A cysteine sits in a loop at the edge of this site, followed directly by a proline and then a helix carrying both hydrophobic and charged side chains. It belongs to the target, a sulfurtransferase of the TusA family.

The target's sequence is: MGEIRVDVRGETCPVPLVEMRKAVKKASPGDIIEIVGTHPASKKEIPMAAHALAIKIISDEQIGDEWKIILQR

The starting design, an 89-residue minibinder, is: SKLAKKLENAYALVYPNFESYFPKKIAKKAEKRFKKEVKKEGAKTGKAIFKIYKKIRKEVAKKHPEYAKKIDDEYDEEYEEILDAVMNN

Here is the predicted structure of the unmutated complex.
């Protein structure tokens, strides 16, 4: 299975959420999507959007000013 | 209710866009107007909600042109799709 890495650190709405959606569209079933960012609103939005899209959330963590969310298609 | 919950999720997705483009006072006014218009129109699909958002975003940018260049419509289609997913579950 493949891995897609998305770096949206320093980006604000709508970019992080949309880049997550684009990565989901590009992914094959079972691919891992790793998203790293800094915008606090996006850390709340991405899990909500993933749930609505029926995308599995592997992990969701905050490391200092950065967050990292790992999804699986 | 299910619709009320979906609308709360939709608001949570839309409000940060206003806050990203506009200063706090302008963004809060836009959010209040957005919520009012969604309720008045009985909007219950992501498409209908996104149409109201784009209308208000455009009108606020016209009133406050110093922030118009911050608005990025490149991603509108993908954002509408996410909003549809939230409204459809």
């Amino acid at each position: 299975m493949g891995e897609i890495r998305v770096d949206v650190r320093g980006e604000t709405c709508p970019v992080p959420l949309v880049e997550m959606r684009k990565a989901v569209k590009k992914a094959s079933p079972g691919d891992i999507i790793e998203i790293v960012g800094t915008h606090p609103a996006s850390k709340k939005e991405i899990p909500m959007a993933a749930h609505a899209l029926a995308i599995k959330i592997i992990s969701d963590e905050q490391i200092g000013d950065e967050w990292k969310i790992i999804l699986q298609r | 209710s299910k619709l009320a919950k979906k609308l709360e999720n939709a608001y949570a997705l839309v409000y940060p866009n206003f806050e990203s483009y506009f200063p706090k006072k302008i963004a809060k006014k836009a959010e209040k107007r957005f919520k009012k218009e969604v309720k008045k129109e009985g909007a219950k699909t992501g498409k209908a909600i996104f149409k109201i958002y784009k209308k208000i975003r455009k009108e606020v940018a016209k009133k406050h042109p110093e922030y118009a260049k911050k608005i990025d419509d490149e991603y509108d289609e993908e954002y509408e799709e996410i909003l549809d997913a939230v409204m459809n579950n």

Every structure and binding effect here is computed and, however plausible, has not been measured.

The binder initially meets the target with two helices. Helix 1 runs past target C13, E45 and M48, while helix 5 follows the target from P14 to K25 and reaches A52 and L53. Each step edits the working design, the best binder so far.

The first step, Y75→F, leaves the modelled interaction about the same. The tyrosine lies against target P14, V15 and V18, whereas phenylalanine meets V18 and K22. The exchange brings no clear gain, so tyrosine stays.

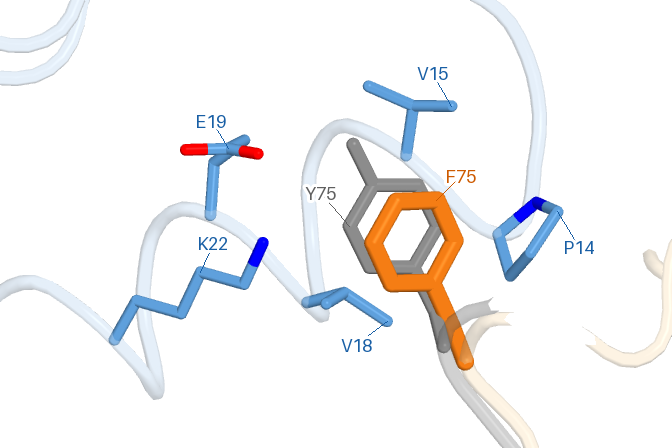
Y75→F, with the old side chain in gray, the new one in orange, and target P14, V15, V18, E19 and K22 in blue. Each close-up shows one of several predicted models, with close polar atoms joined by dashes; the text counts only contacts that most of the models share.

With L13→Y, the modelled interaction gets far weaker. Leucine rests against target E45 and M48, and the variant cannot be placed reliably. The ring may be too bulky for that space.

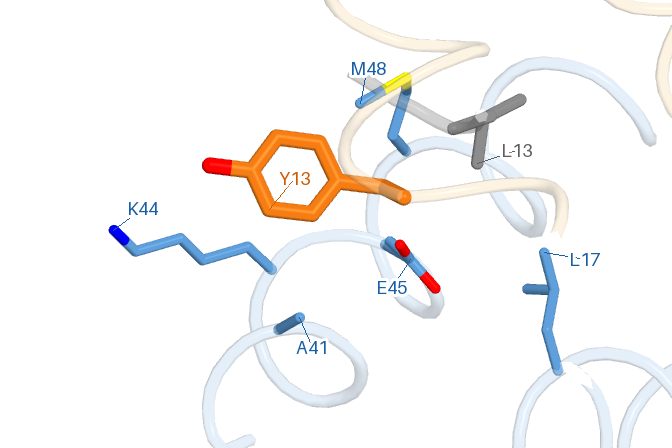
L13→Y, overlaid on the earlier pose, near target E45 and M48.

Y21→L makes little difference to the modelled interaction. The tyrosine only grazes target P14, and leucine finds no lasting contact. Binder S20 also loses its hydrogen bond to target T12, apparently at little cost. The edit is not kept.

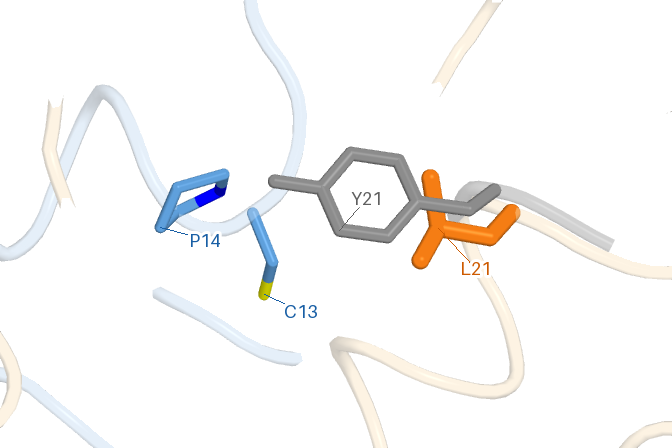
Y21→L beside target C13 and P14.

A85→W weakens the modelled interaction greatly. Alanine sits against target A52 and L53, probably too closely to admit an indole, though the variant gives no dependable pose to confirm this.

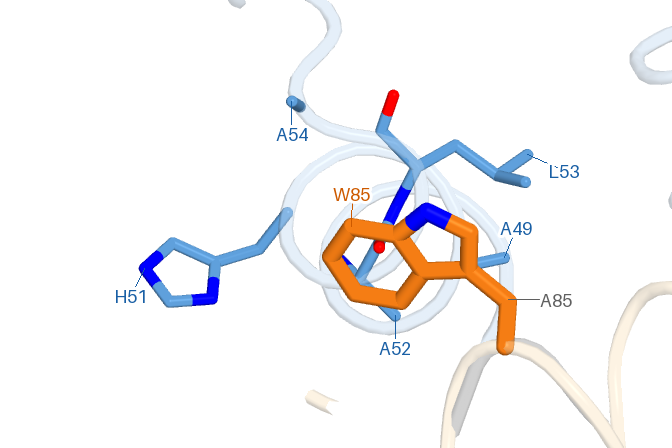
A85→W, overlaid on the earlier pose, near target A52 and L53.

After N17→D, the modelled interaction is weaker. Both side chains merely brush target C13 and P14, and binder S20 loses its bond to target T12. That loss is tolerated with Y21→L, so the new negative charge is the likelier cause.

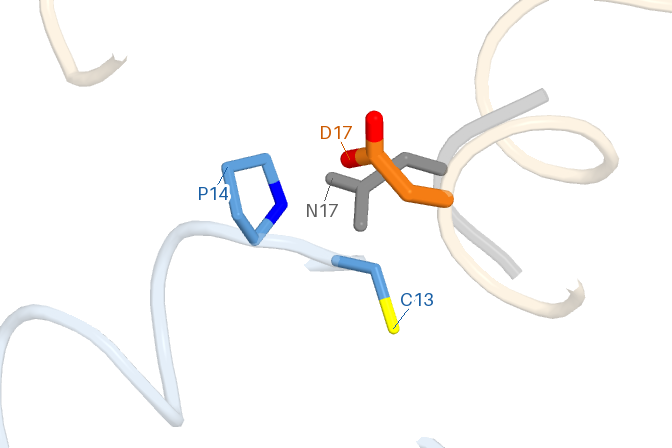
N17→D beside target C13 and P14.

E81→Q leaves the modelled interaction essentially level. Glutamate forms salt bridges with target R21 and K25, which glutamine hardly reaches. The bridges seem to add little, as is common for charges exposed to water. The working design retains glutamate.

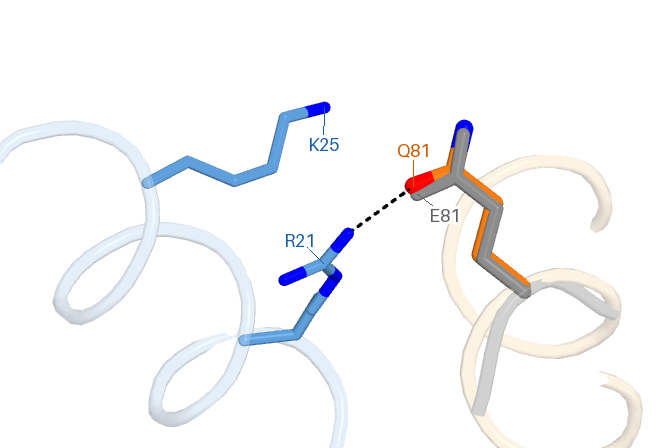
E81→Q opposite target R21 and K25.

The pair N17→W + Y75→F makes the modelled interaction weaker. Tryptophan reaches target L17, while phenylalanine keeps target P14 and V18 but loses V15. The bond from binder S20 to target T12 goes too. Since Y75→F alone is neutral, suspicion falls on the tryptophan or on the combination.

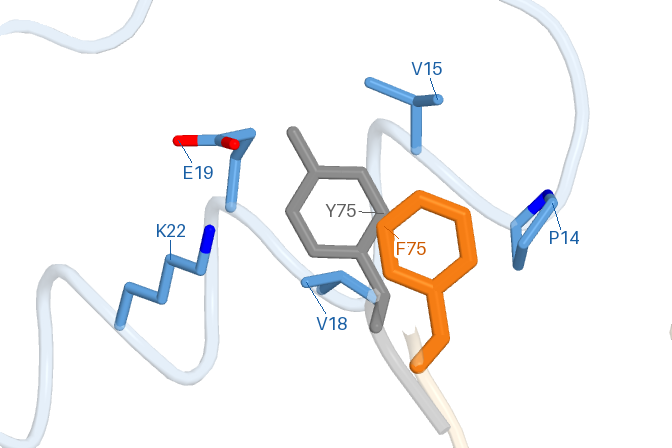
The Y75→F edit of the pair, near target P14, V15 and V18.

L13→N gives a much weaker modelled interaction. The binder's placement becomes uncertain, perhaps because a short polar amide cannot replace leucine against target M48 and the carbon stem of E45. Taken with the tyrosine result, this suggests that both size and hydrophobicity matter here.

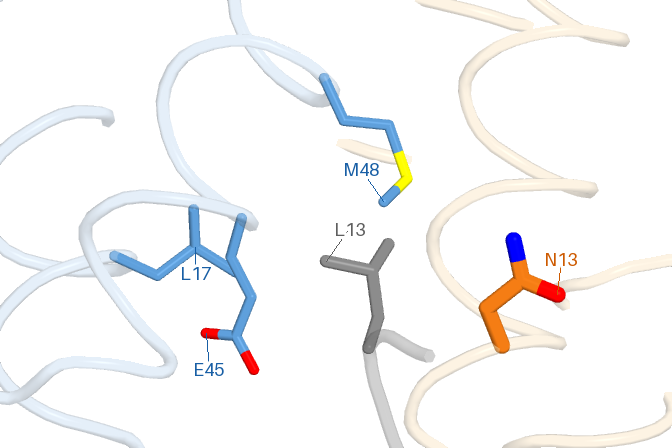
L13→N, overlaid on the earlier pose, near target L17, E45 and M48.

With S20→F, the modelled interaction weakens. Serine hydrogen-bonds to target T12 and the backbone of C13. Phenylalanine covers target T12, C13 and P14 but can make neither bond, and the added surface apparently does not compensate.

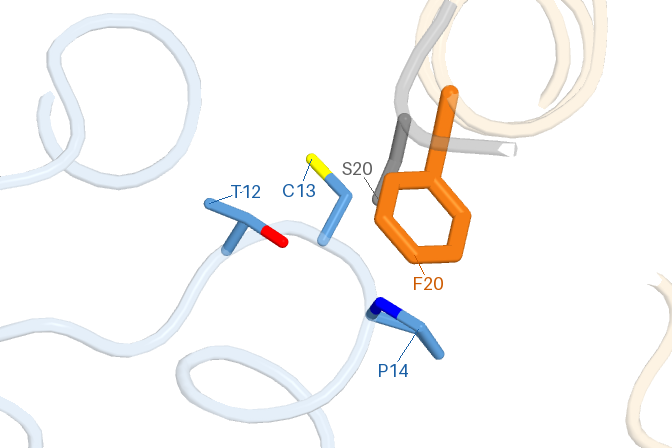
S20→F beside target T12, C13 and P14.

P16→L yields a weaker modelled interaction. Proline nestles among target C13, A41 and E45, of which leucine keeps only E45. Binder N9 also leaves target M48, and binder S20 loses its bond to target T12, as though the larger side chain displaces helix 1.

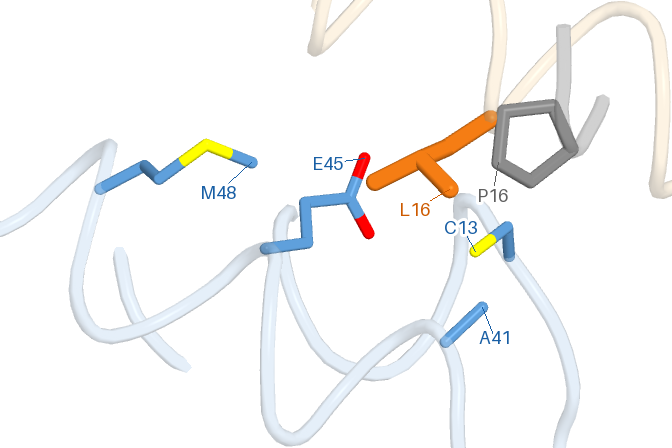
P16→L among target C13, A41, E45 and M48.

Under S20→E, the modelled interaction gets far weaker, and no trustworthy pose emerges. Glutamate is longer than serine, charged and unable to donate a side-chain hydrogen bond. Both replacements at this position suggest that the target loop suits a small hydroxyl group.

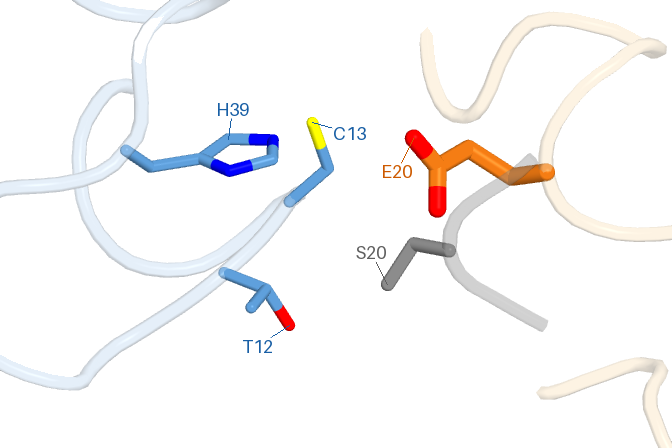
S20→E, overlaid on the earlier pose, near target T12, C13 and H39.

A85→V leaves the modelled interaction much as it is. Valine touches target A52 and L53 just as alanine does, so there seems to be room for a little extra bulk but no reward for it. Alanine stays.

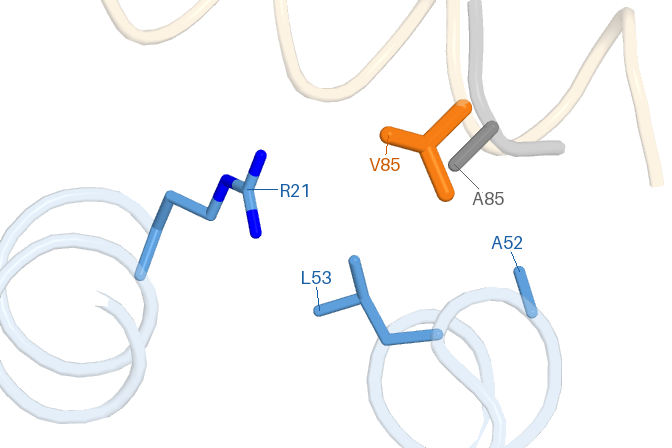
A85→V near target R21, A52 and L53.

I82→L makes the modelled interaction weaker. Isoleucine presses against target L17 and R21, while leucine only skims L17, A49 and L53. Other contacts shift too, with binder L13 trading target M48 for target L17. The two side chains are isomers, so the position of the branch probably matters.

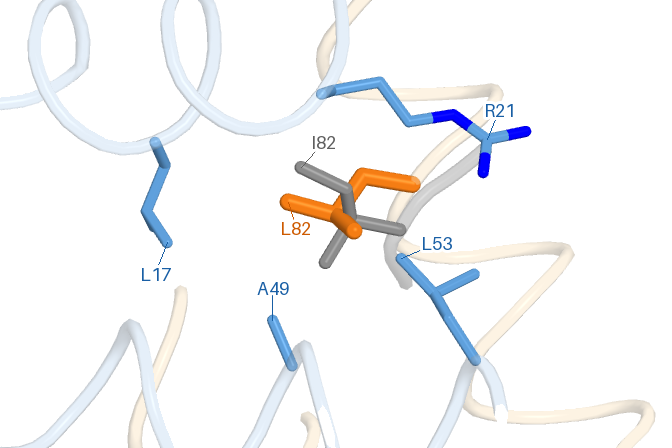
I82→L among target L17, R21, A49 and L53.

With E78→G, the modelled interaction gets stronger, and the edit enters the working design. Glutamate lies against target V18 and R21, whereas glycine scarcely meets V18, and binder Y79 loses target P14. These losses do not explain the gain, though removing the side chain might relieve crowding or spare a charge from partial burial.

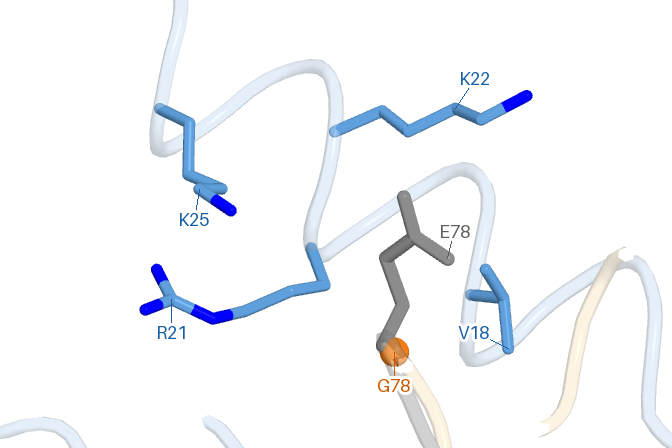
E78→G opposite target V18, R21, K22 and K25.

On that background, E41→Q has no appreciable effect on the modelled interaction and is dropped. The position is in binder helix 2, where neither side chain holds a contact with the target.

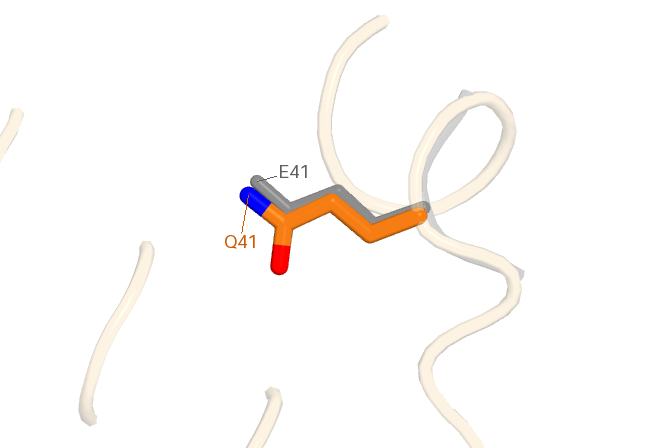
E41→Q, with no target residue near enough to draw.

Y79→F strengthens the modelled interaction and is carried forward. Both rings lean on target L17, so the contacts offer no explanation. Shedding a hydroxyl may make the ring easier to bury beside a leucine.

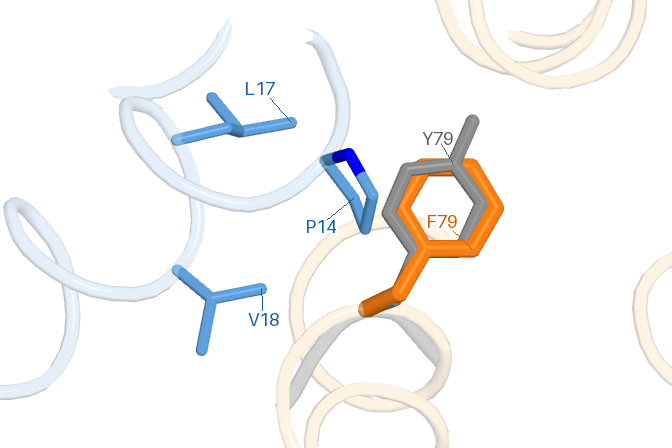
Y79→F near target P14, L17 and V18.

After D72→K + N89→Q, the modelled interaction is stronger, and both loop edits join the working design. Lysine reaches target V15, where aspartate has no stable contact. Glutamine rests against target A52, replacing asparagine's hydrogen bond to that residue's backbone. Binder Y21 also settles against target P14, and binder Y75 gains packing and a hydrogen bond with target E19. Neither edit is tried alone, so the credit belongs to the pair.

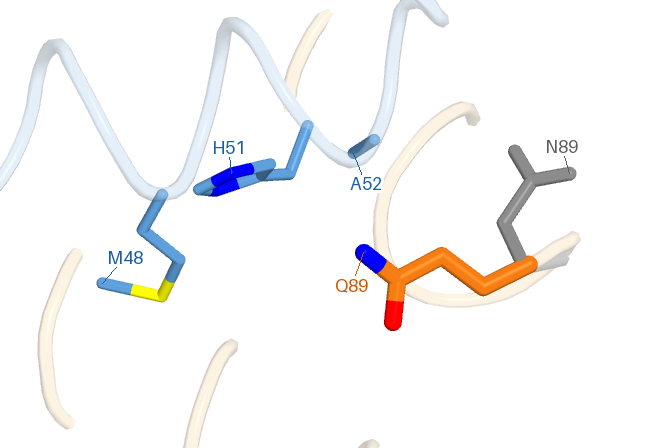
The N89→Q edit of the pair, near target M48, H51 and A52.

N17→Y makes the modelled interaction far weaker. Asparagine by now sits against target P14. Tyrosine spreads across target C13, P14 and L17, and binder K72 gains target P14, but binder P16 loses target C13. The ring may disturb the fit around the cysteine despite touching more of the target.

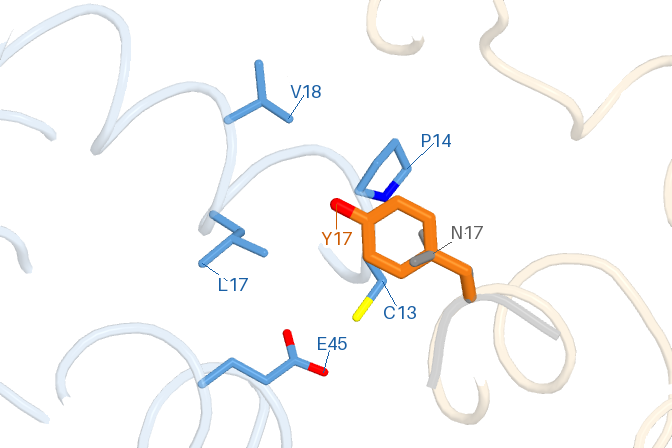
N17→Y among target C13, P14 and L17.

The best design is therefore the one carrying D72→K + E78→G + Y79→F + N89→Q. Its modelled interaction is far stronger than the starting design's, and its interface is predicted with confidence.

Its sequence is: SKLAKKLENAYALVYPNFESYFPKKIAKKAEKRFKKEVKKEGAKTGKAIFKIYKKIRKEVAKKHPEYAKKIKDEYDEGFEEILDAVMNQ

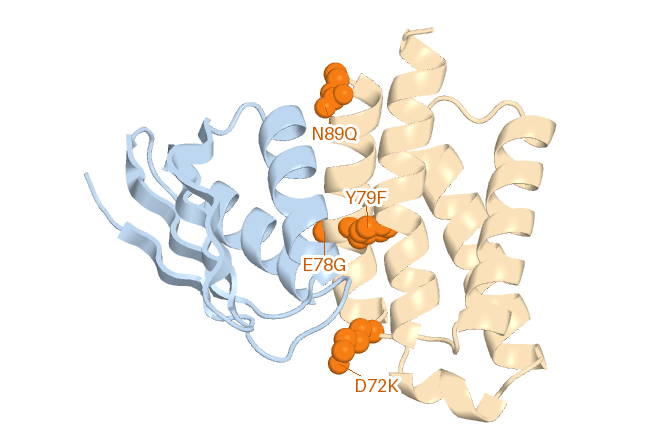
The final complex, with the target in pale blue, the binder in pale orange and the side chains that differ from the start as orange spheres.

Along binder helix 1, the predictions favor compact, closely fitting side chains: leucine at 13 against target E45 and M48, proline at 16 beside target C13, a small neutral asparagine at 17, and serine at 20 to hydrogen-bond with the target's cysteine loop. Along helix 5, they favor phenylalanine at 79 and isoleucine at 82 against target L17, with glycine at 78. Either tyrosine or phenylalanine serves at binder position 75 in the starting design, although the later hydrogen bond to target E19 argues for tyrosine. Alanine or valine fits at 85, and lysine at 72 and glutamine at 89 are favored together. The salt bridges from binder E81 appear optional.

The binder changes to avoid, on these predictions, are large aromatics at 13, 17, 20 and 85, acids at 17 and 20, a small polar residue at 13, and leucine in place of P16 or I82.